User: The target is ribosomal protein L33 from Selaginella moellendorffii: MAKGGKSKTGRVLIRLISTADTGFFFVSTKNPRNSPQKLELVKFDPRAGKRVPFREATINKPKSNKK
The starting nanobody, numbered sequentially along its chain, is: QVQLVETGGGLVQAGGSLRLSCAASGNISSIAIMGWFRQAPGKQRELVAAIGDNGVTEYADSVKGRFTISRDNTKGSVYLQMNSLKPEDTAVYYCAALVILGRYEDRQYWGRGTQVTVSS

A model of the two together, with the target as the first chain:
């Protein structure tokens, strides 16, 4: 779709990234219109063997590149 | 750049099964998450299921126990096995891929969608 208005229609994928720097992440979603702040929550990182904070990665929008 | 092509949609009776496939092309080595969203007429696009390259999954509550997502990282493909289909599952199903650009920076790509229609 070439229209720019579709960004208002719903949820997108996000990574929740382990702050233990193990490379582990959880899969999640958000509606960026309703939740502009980045998520931060404590979850078990199986690579670290303990509960650590996880942080949302930023979704970069394509600006000048078309494909 | 990543392109996504969905296949496997169609018409199926309630209680039936359908398997969706999505093939990614382009720079597939950086795809962290692949998944499926759906959009019924008049509704917002919503998550159905997603799977990371690490095997971590996420499902919408409405499909847990009926749908199974799987992924072939080497092919850049994701699959959705849909069992016990209900008329409320009728929607356009979109493949999505989340590509890593940096440590905390990602970009999301969408397929064109495939129609799934579940008749009563």
């Amino acid at each position: 779709m070439a229209k720019g208005g579709k960004s208002k229609t719903g949820r997108v994928l996000i990574r929740l990234i382990s702050t233990a720097d193990t490379g582990f992440f959880f899969v999640s979603t958000k509606n960026p219109r309703n939740s502009p702040q980045k998520l931060e929550l404590v979850k078990f990182d199986p690579r670290a063997g303990k509960r650590v904070p996880f942080r949302e990665a930023t979704i970069n929008k394509p600006k000048s590149n078309k494909k | 750049q990543v392109q996504l092509v969905e296949t496997g949609g169609g018409l199926v009776q309630a209680g039936g099964s359908l398997r969706l496939s999505c093939a990614a092309s382009g720079n597939i080595s950086s795809i962290a998450i692949m998944g499926w969203f759906r959009q019924a007429p008049g509704k917002q696009r919503e998550l159905v299921a997603a799977i990371g390259d690490n095997g971590v999954t996420e499902y919408a509550d409405s499909v847990k126990g009926r749908f199974t997502i799987s992924r072939d990282n080497t092919k850049g493909s994701v699959y959705l096995q849909m069992n016990s289909l209900k008329p409320e599952d009728t929607a356009v199903y979109y493949c999505a891929a989340l590509v890593i650009l940096g440590r905390y920076e990602d970009r999301q790509y969408w397929g064109r969608g495939t129609q799934v229609t579940v008749s009563s």

Reply: Every structure and binding outcome here comes from computation, not measurement.

User: Might a design with L to I at position 98, L to R at 101 and R to T at 103 be expected to bind more poorly?

Reply: No; predicted binding is similar, so the starting design remains the parent. In CDR3, L98 rests against the target's L13, I14 and R15, while I98 keeps only L13. R101 loses the contact with target N60. T103 gives up the salt bridge to target D21 but retains the backbone hydrogen bond to R15. These contacts seem dispensable here.

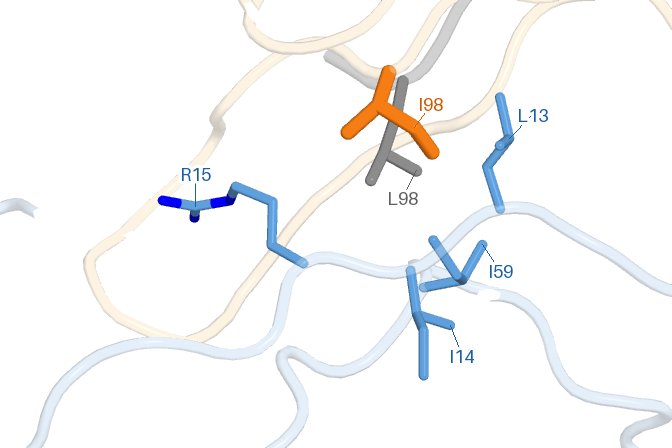
L to I at position 98 near target L13, I14 and R15, with the old side chain gray, the new one orange and target residues blue. Each close-up shows one of several predicted models, with close polar atoms joined by dashes; only those that persist from model to model count as bonds in the text.

User: True or false: N to P at position 54 with D to E at 106 weakens predicted binding.

Reply: True, greatly, and no reliable binding arrangement emerges. The parent's N54, in CDR2, hydrogen-bonds to the backbone of target F25, which proline's side chain cannot do. D106, in CDR3, forms a salt bridge with target R15 and backbone hydrogen bonds with T58 and N60. Glutamate keeps the charge but reaches farther. Either substitution could be responsible.

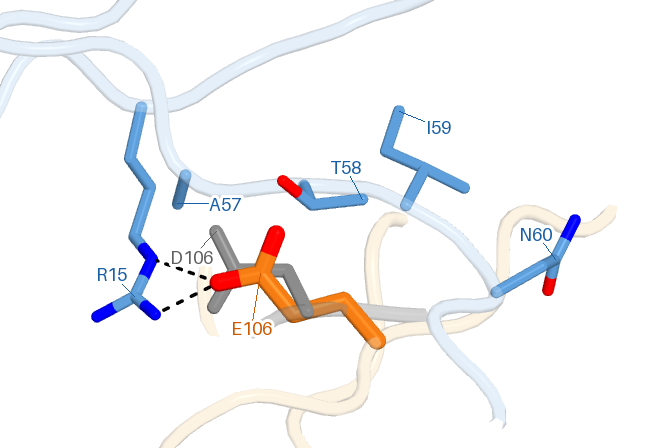
D to E at position 106 near target R15, T58 and N60.

User: Up, down or flat: what happens to predicted binding with D to M at position 53, N to L at 54 and E to I at 58?

Reply: Down, sharply, leaving the complex uncertain. In the parent's CDR2, D53 and N54 lie against target F25, and E58 against V27. Greasier side chains might seem to suit those partners, but leucine cannot supply N54's hydrogen bond, which may be part of the cost.

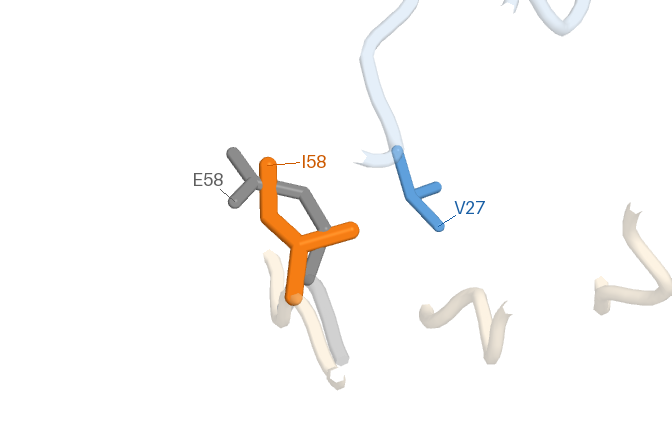
E to I at position 58 near target V27, overlaid on the parent's pose.

User: How is a design with D to G at position 53, L to S at 98, I to L at 100 and R to Q at 103 predicted to fare against the parent?

Reply: Far worse, with no dependable placement on the target. Glycine removes the side chain touching target F25, and glutamine removes the charge facing D21. Leucine reshapes the side chain beside target R15, while small, polar serine offers little to hydrophobic L13 and I14. The individual costs cannot be separated.

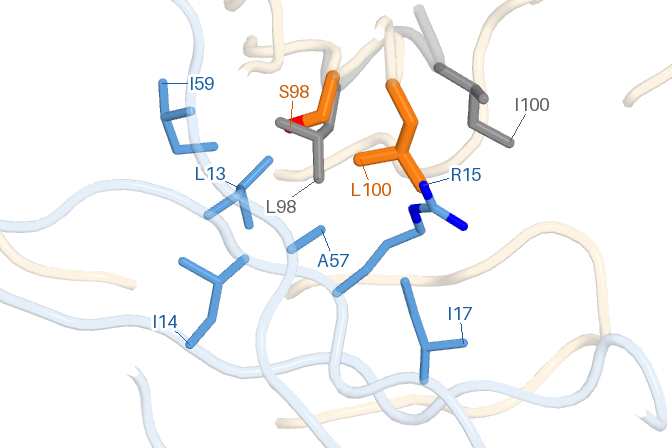
L to S at position 98 and I to L at 100 near target L13, I14 and R15, overlaid on the parent's pose.

User: Might A to I at position 50 with L to D at 98 be expected to bind more poorly?

Reply: Yes, much poorer binding is expected, and the docking is unresolved. The parent's A50, in CDR2, only grazes target L13 and V27, but isoleucine could crowd that space. D98 would put a charge against the hydrophobic patch that leucine covers, where shedding water is probably costly.

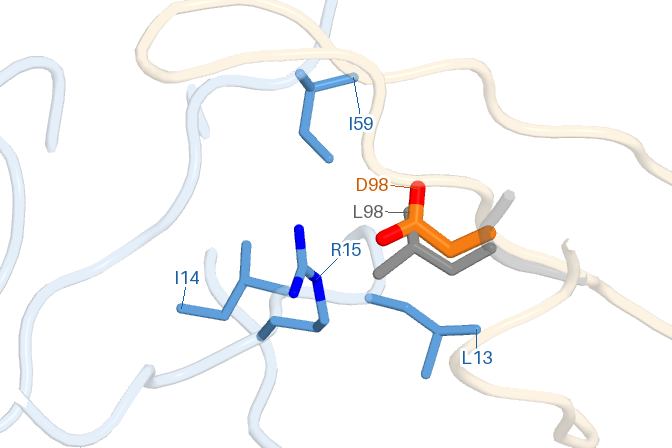
L to D at position 98 near target L13, I14 and R15, overlaid on the parent's pose.

User: True or false: D to S at position 53, I to Y at 100 and E to L at 105 together weaken predicted binding.

Reply: False; it barely shifts, and the parent stays. S53 has less contact with target F25, and Y100 lies along R15 as isoleucine does. L105 trades a hydrogen bond to target N60 for nonpolar contact with T58 and N60. These positions appear to allow some variety.

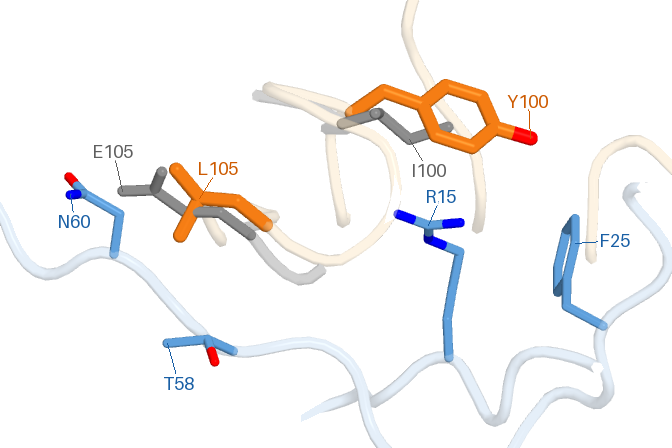
E to L at position 105 and I to Y at 100 near target R15, T58 and N60.

User: Up, down or flat: where does predicted binding go with I to L at position 33 and L to I at 101?

Reply: Down. I33, in CDR1, touches target L13, R15, F25 and V27, and leucine loses L13. I101 only brushes target N60, and the binder's G102 loses its backbone hydrogen bond to R15. Since the first design tolerates losing position 101's contact, the altered shape at 33 is the likelier cause.

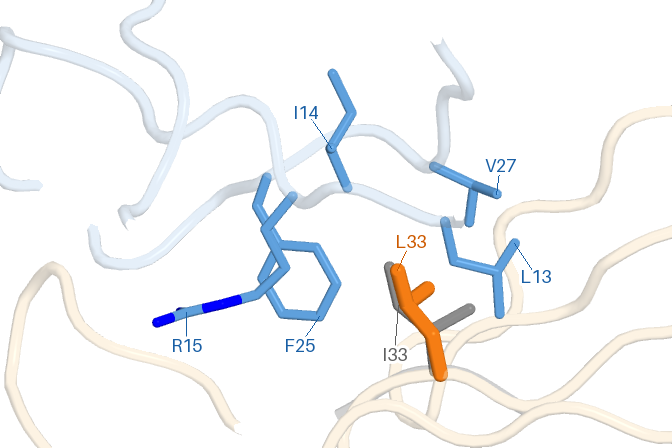
I to L at position 33 near target L13, R15, F25 and V27.

User: How should G to R at position 52, L to T at 98, I to T at 100 and D to N at 106 compare with the parent?

Reply: Predicted binding is far worse, and no clear complex forms. The parent's G52 sits just beside target F25 and V27, where arginine may not fit. The threonines reduce the hydrophobic surface facing target L13, I14 and R15, and asparagine cannot form the salt bridge to R15.

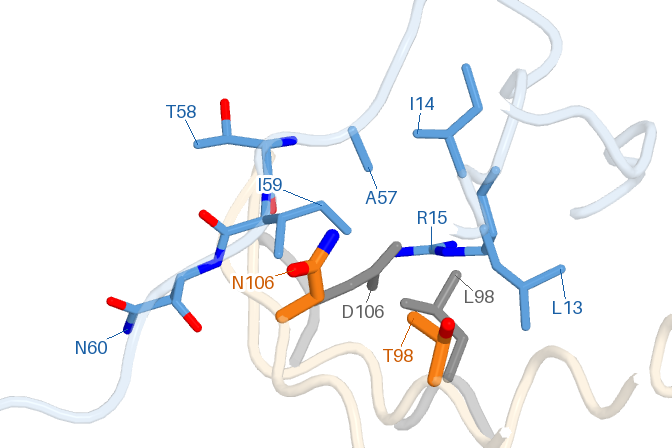
D to N at position 106 and L to T at 98 near target L13, R15 and T58, overlaid on the parent's pose.

User: Might G to D at position 102 with D to N at 106 be expected to bind more poorly?

Reply: No; binding should be similar, and the parent is kept. D102 loses glycine's backbone hydrogen bond to target R15. N106 loses the salt bridge and backbone bonds, and simply rests against T58. The binder shifts, however, and its Y104 gains contact with target I59, N60 and K61, perhaps compensating. So N106 alone probably does not explain the previous result.

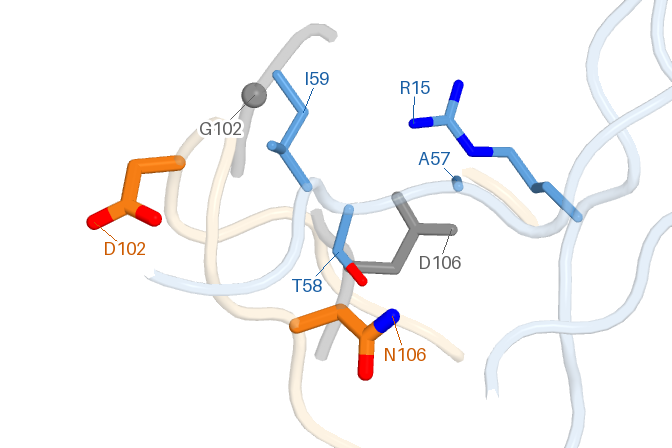
D to N at position 106 and G to D at 102 near target R15 and T58.

User: True or false: V to Q at position 56, R to K at 103, Y to F at 104 and R to E at 107 together weaken predicted binding.

Reply: False, it strengthens, and this becomes the parent. V56, in CDR2, touches target F24 and F26, whereas Q56 hydrogen-bonds to the backbone of F25 and V27 and lies against F26 and V27. Glutamine's amide suits a strand's exposed backbone. K103 keeps the salt bridge to target D21, and F104 keeps I17, R55 and the backbone bond to T58. E107 retains target P62, adds N60 and hydrogen-bonds to K63's backbone. The new bonds plausibly help, though no substitution is isolated.

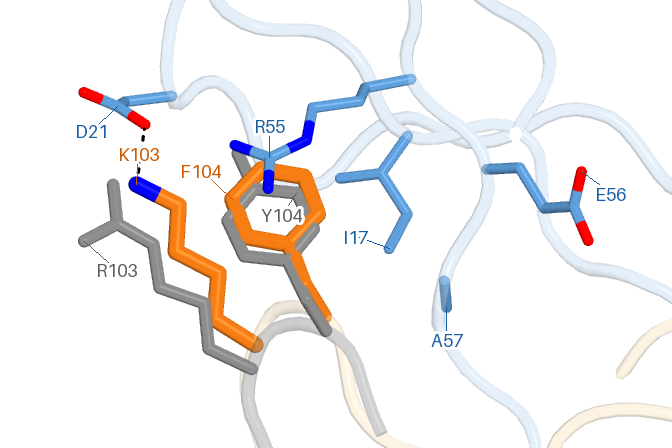
Y to F at position 104 and R to K at 103 near target I17, D21 and R55.

User: Up, down or flat: how do E to R at position 105 and D to Y at 106 affect predicted binding?

Reply: Down, steeply. E105 touches the target only lightly in this parent, and R105 makes no lasting contact. Y106 hydrogen-bonds to target R15 and meets A57 and T58, but the salt bridge and backbone bonds disappear. The binder moves, and its Q56 loses the bond to target F25. Removing two acids and adding a base probably suits this positively charged target poorly.

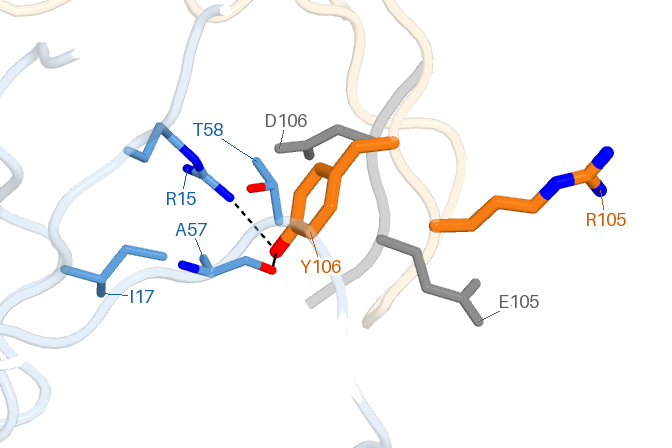
D to Y at position 106 and E to R at 105 near target R15, A57 and T58, with the parent overlaid on the new pose.

User: How is G to R at position 35, E to V at 58, A to V at 96 and D to T at 106 predicted to fare?

Reply: Far worse, without a trustworthy complex. The parent's G35 has no stable target contact, while E58 and A96 only skim target V27 and L13 respectively. Enlarging positions 35 and 96 could disturb the nanobody's own structure, and T106 gives up the charge that pairs with target R15.

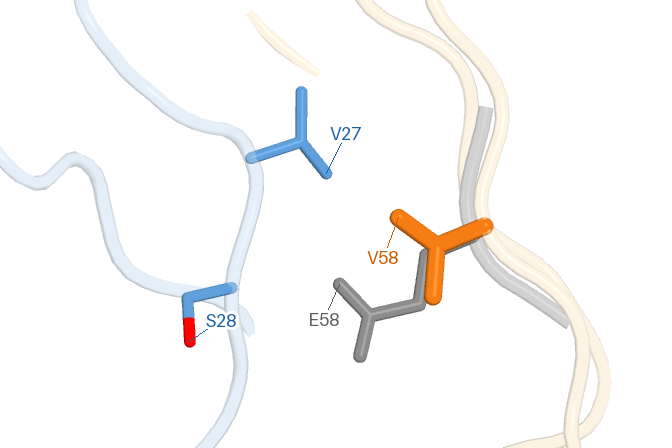
E to V at position 58 near target V27 and S28, overlaid on the parent's pose.

User: Might Q to V at position 56, K to P at 103 and F to Y at 104 be expected to bind more poorly?

Reply: Yes, poorer binding is expected. V56 returns to target F24 and F26 without glutamine's hydrogen bonds. P103 loses both D21 and R15. Y104 touches only target T58, losing I17, R55 and the backbone bond. Tyrosine makes those contacts in the starting design, so the neighbouring proline may be bending the loop away.

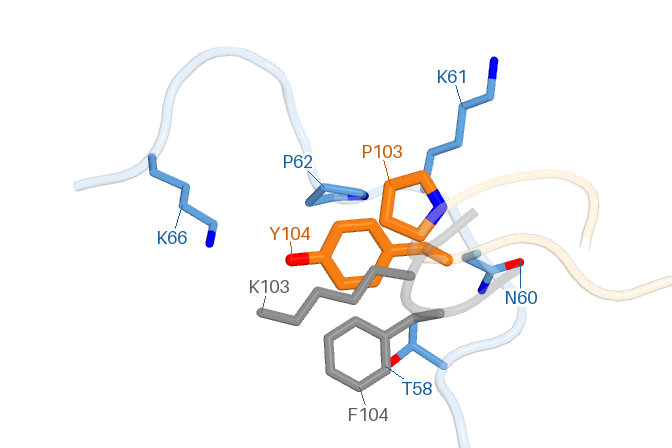
F to Y at position 104 and K to P at 103 near target T58, N60 and K61, with the parent overlaid on the new pose.

User: True or false: L to Y at position 98 with I to R at 100 weakens predicted binding.

Reply: False; it strengthens, giving a new parent. Y98 keeps target L13 and I59 while losing I14 and R15, and its broad ring may suit those hydrophobic partners. R100 replaces a nonpolar contact with a like charge near target R15, which would normally be unfavorable. The binder's A32, A50 and N54 gain contact with target R15, L13 and F25 respectively, while framework contacts recede. The contacts do not clearly explain the gain.

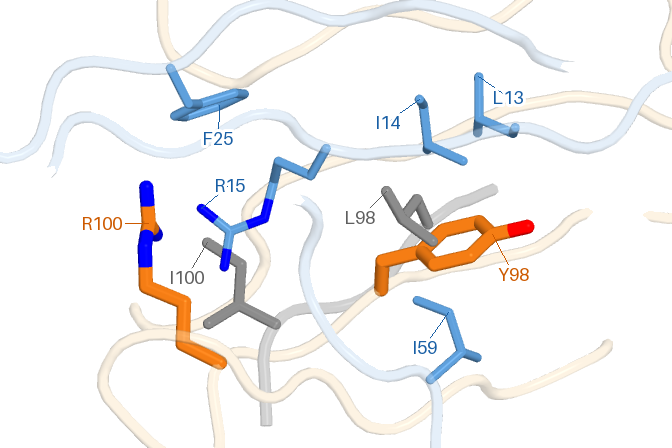
L to Y at position 98 and I to R at 100 near target L13, R15 and I59.

User: Up, down or flat: what do D to S at position 53, L to V at 101 and Q to K at 108 do to predicted binding?

Reply: Up, and all three carry forward. S53 loosens contact with target F25, and V101 loses a faint touch on N60. K108 lies against target I59 and pairs with N60's backbone, just as the parent's Q108 does. The benefit may be indirect, since the binder's E58 gains target V27 and S28, and R100 settles against R15.

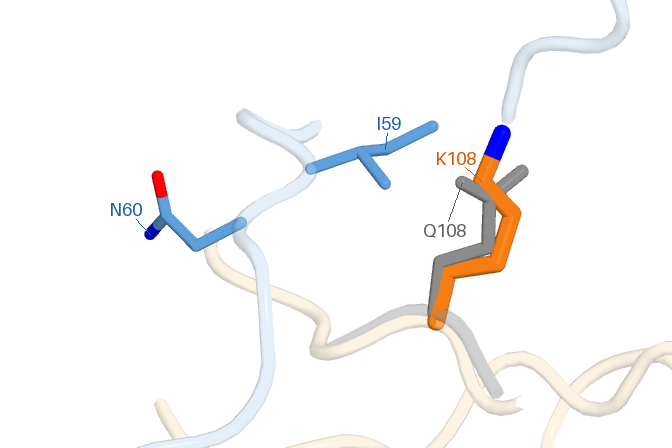
Q to K at position 108 near target I59 and N60.

User: How should I to N at position 33, K to R at 103 and D to G at 106 fare against the parent?

Reply: Far worse in the prediction, with no settled binding position. N33 puts a polar amide where isoleucine meets target L13, R15 and V27. G106 removes the salt bridge to R15 and may loosen the backbone paired with T58 and N60. R103 seems the least likely cause, since it reaches target D21 in the starting design.

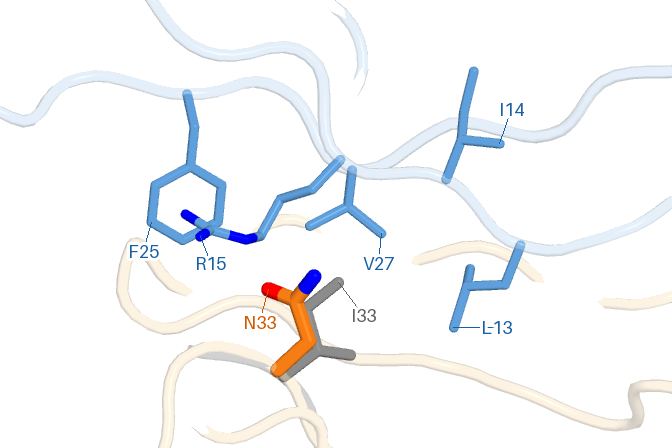
I to N at position 33 near target L13, R15 and V27, overlaid on the parent's pose.

User: Which design is best overall, and what does this target want?

Reply: The best is the last parent, which has a confidently modelled interface and far better predicted binding than the start: QVQLVETGGGLVQAGGSLRLSCAASGNISSIAIMGWFRQAPGKQRELVAAIGSNGQTEYADSVKGRFTISRDNTKGSVYLQMNSLKPEDTAVYYCAAYVRVGKFEDEKYWGRGTQVTVSS

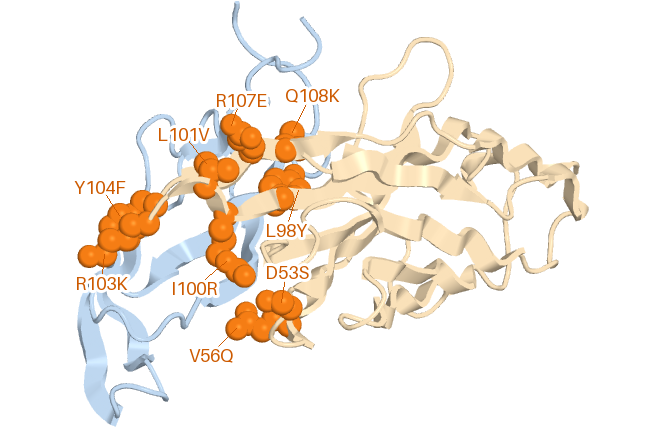
The final complex, with the target pale blue, the binder pale orange and side chains that differ from the start as orange spheres.

The predictions favor hydrophobic cover for target L13, V27 and I59, supplied by the binder's I33 and Y98, with F37, L47 and A50 also surrounding L13. They favor amides at binder positions 54 and 56, hydrogen-bonding to the target backbone at F25 and V27. In CDR3, they favor an aromatic at 104 against target I17 and R55, and aspartate at 106 beside R15, with the backbone of 104, 106 and 108 pairing with target T58 and N60. A base at binder position 103 reaches target D21, though it appears optional, and positions 53, 100 and 101 accept some variety.

The predictions disfavor designs that replace I33, put small polar or acidic residues at 98, place proline at 54 or 103, or enlarge the small residues at 35, 50, 52 and 96. Replacing D106 accompanies large predicted losses except in one asparagine design with a shifted pose. Because the substitutions all come in groups, these single-position preferences remain inferences.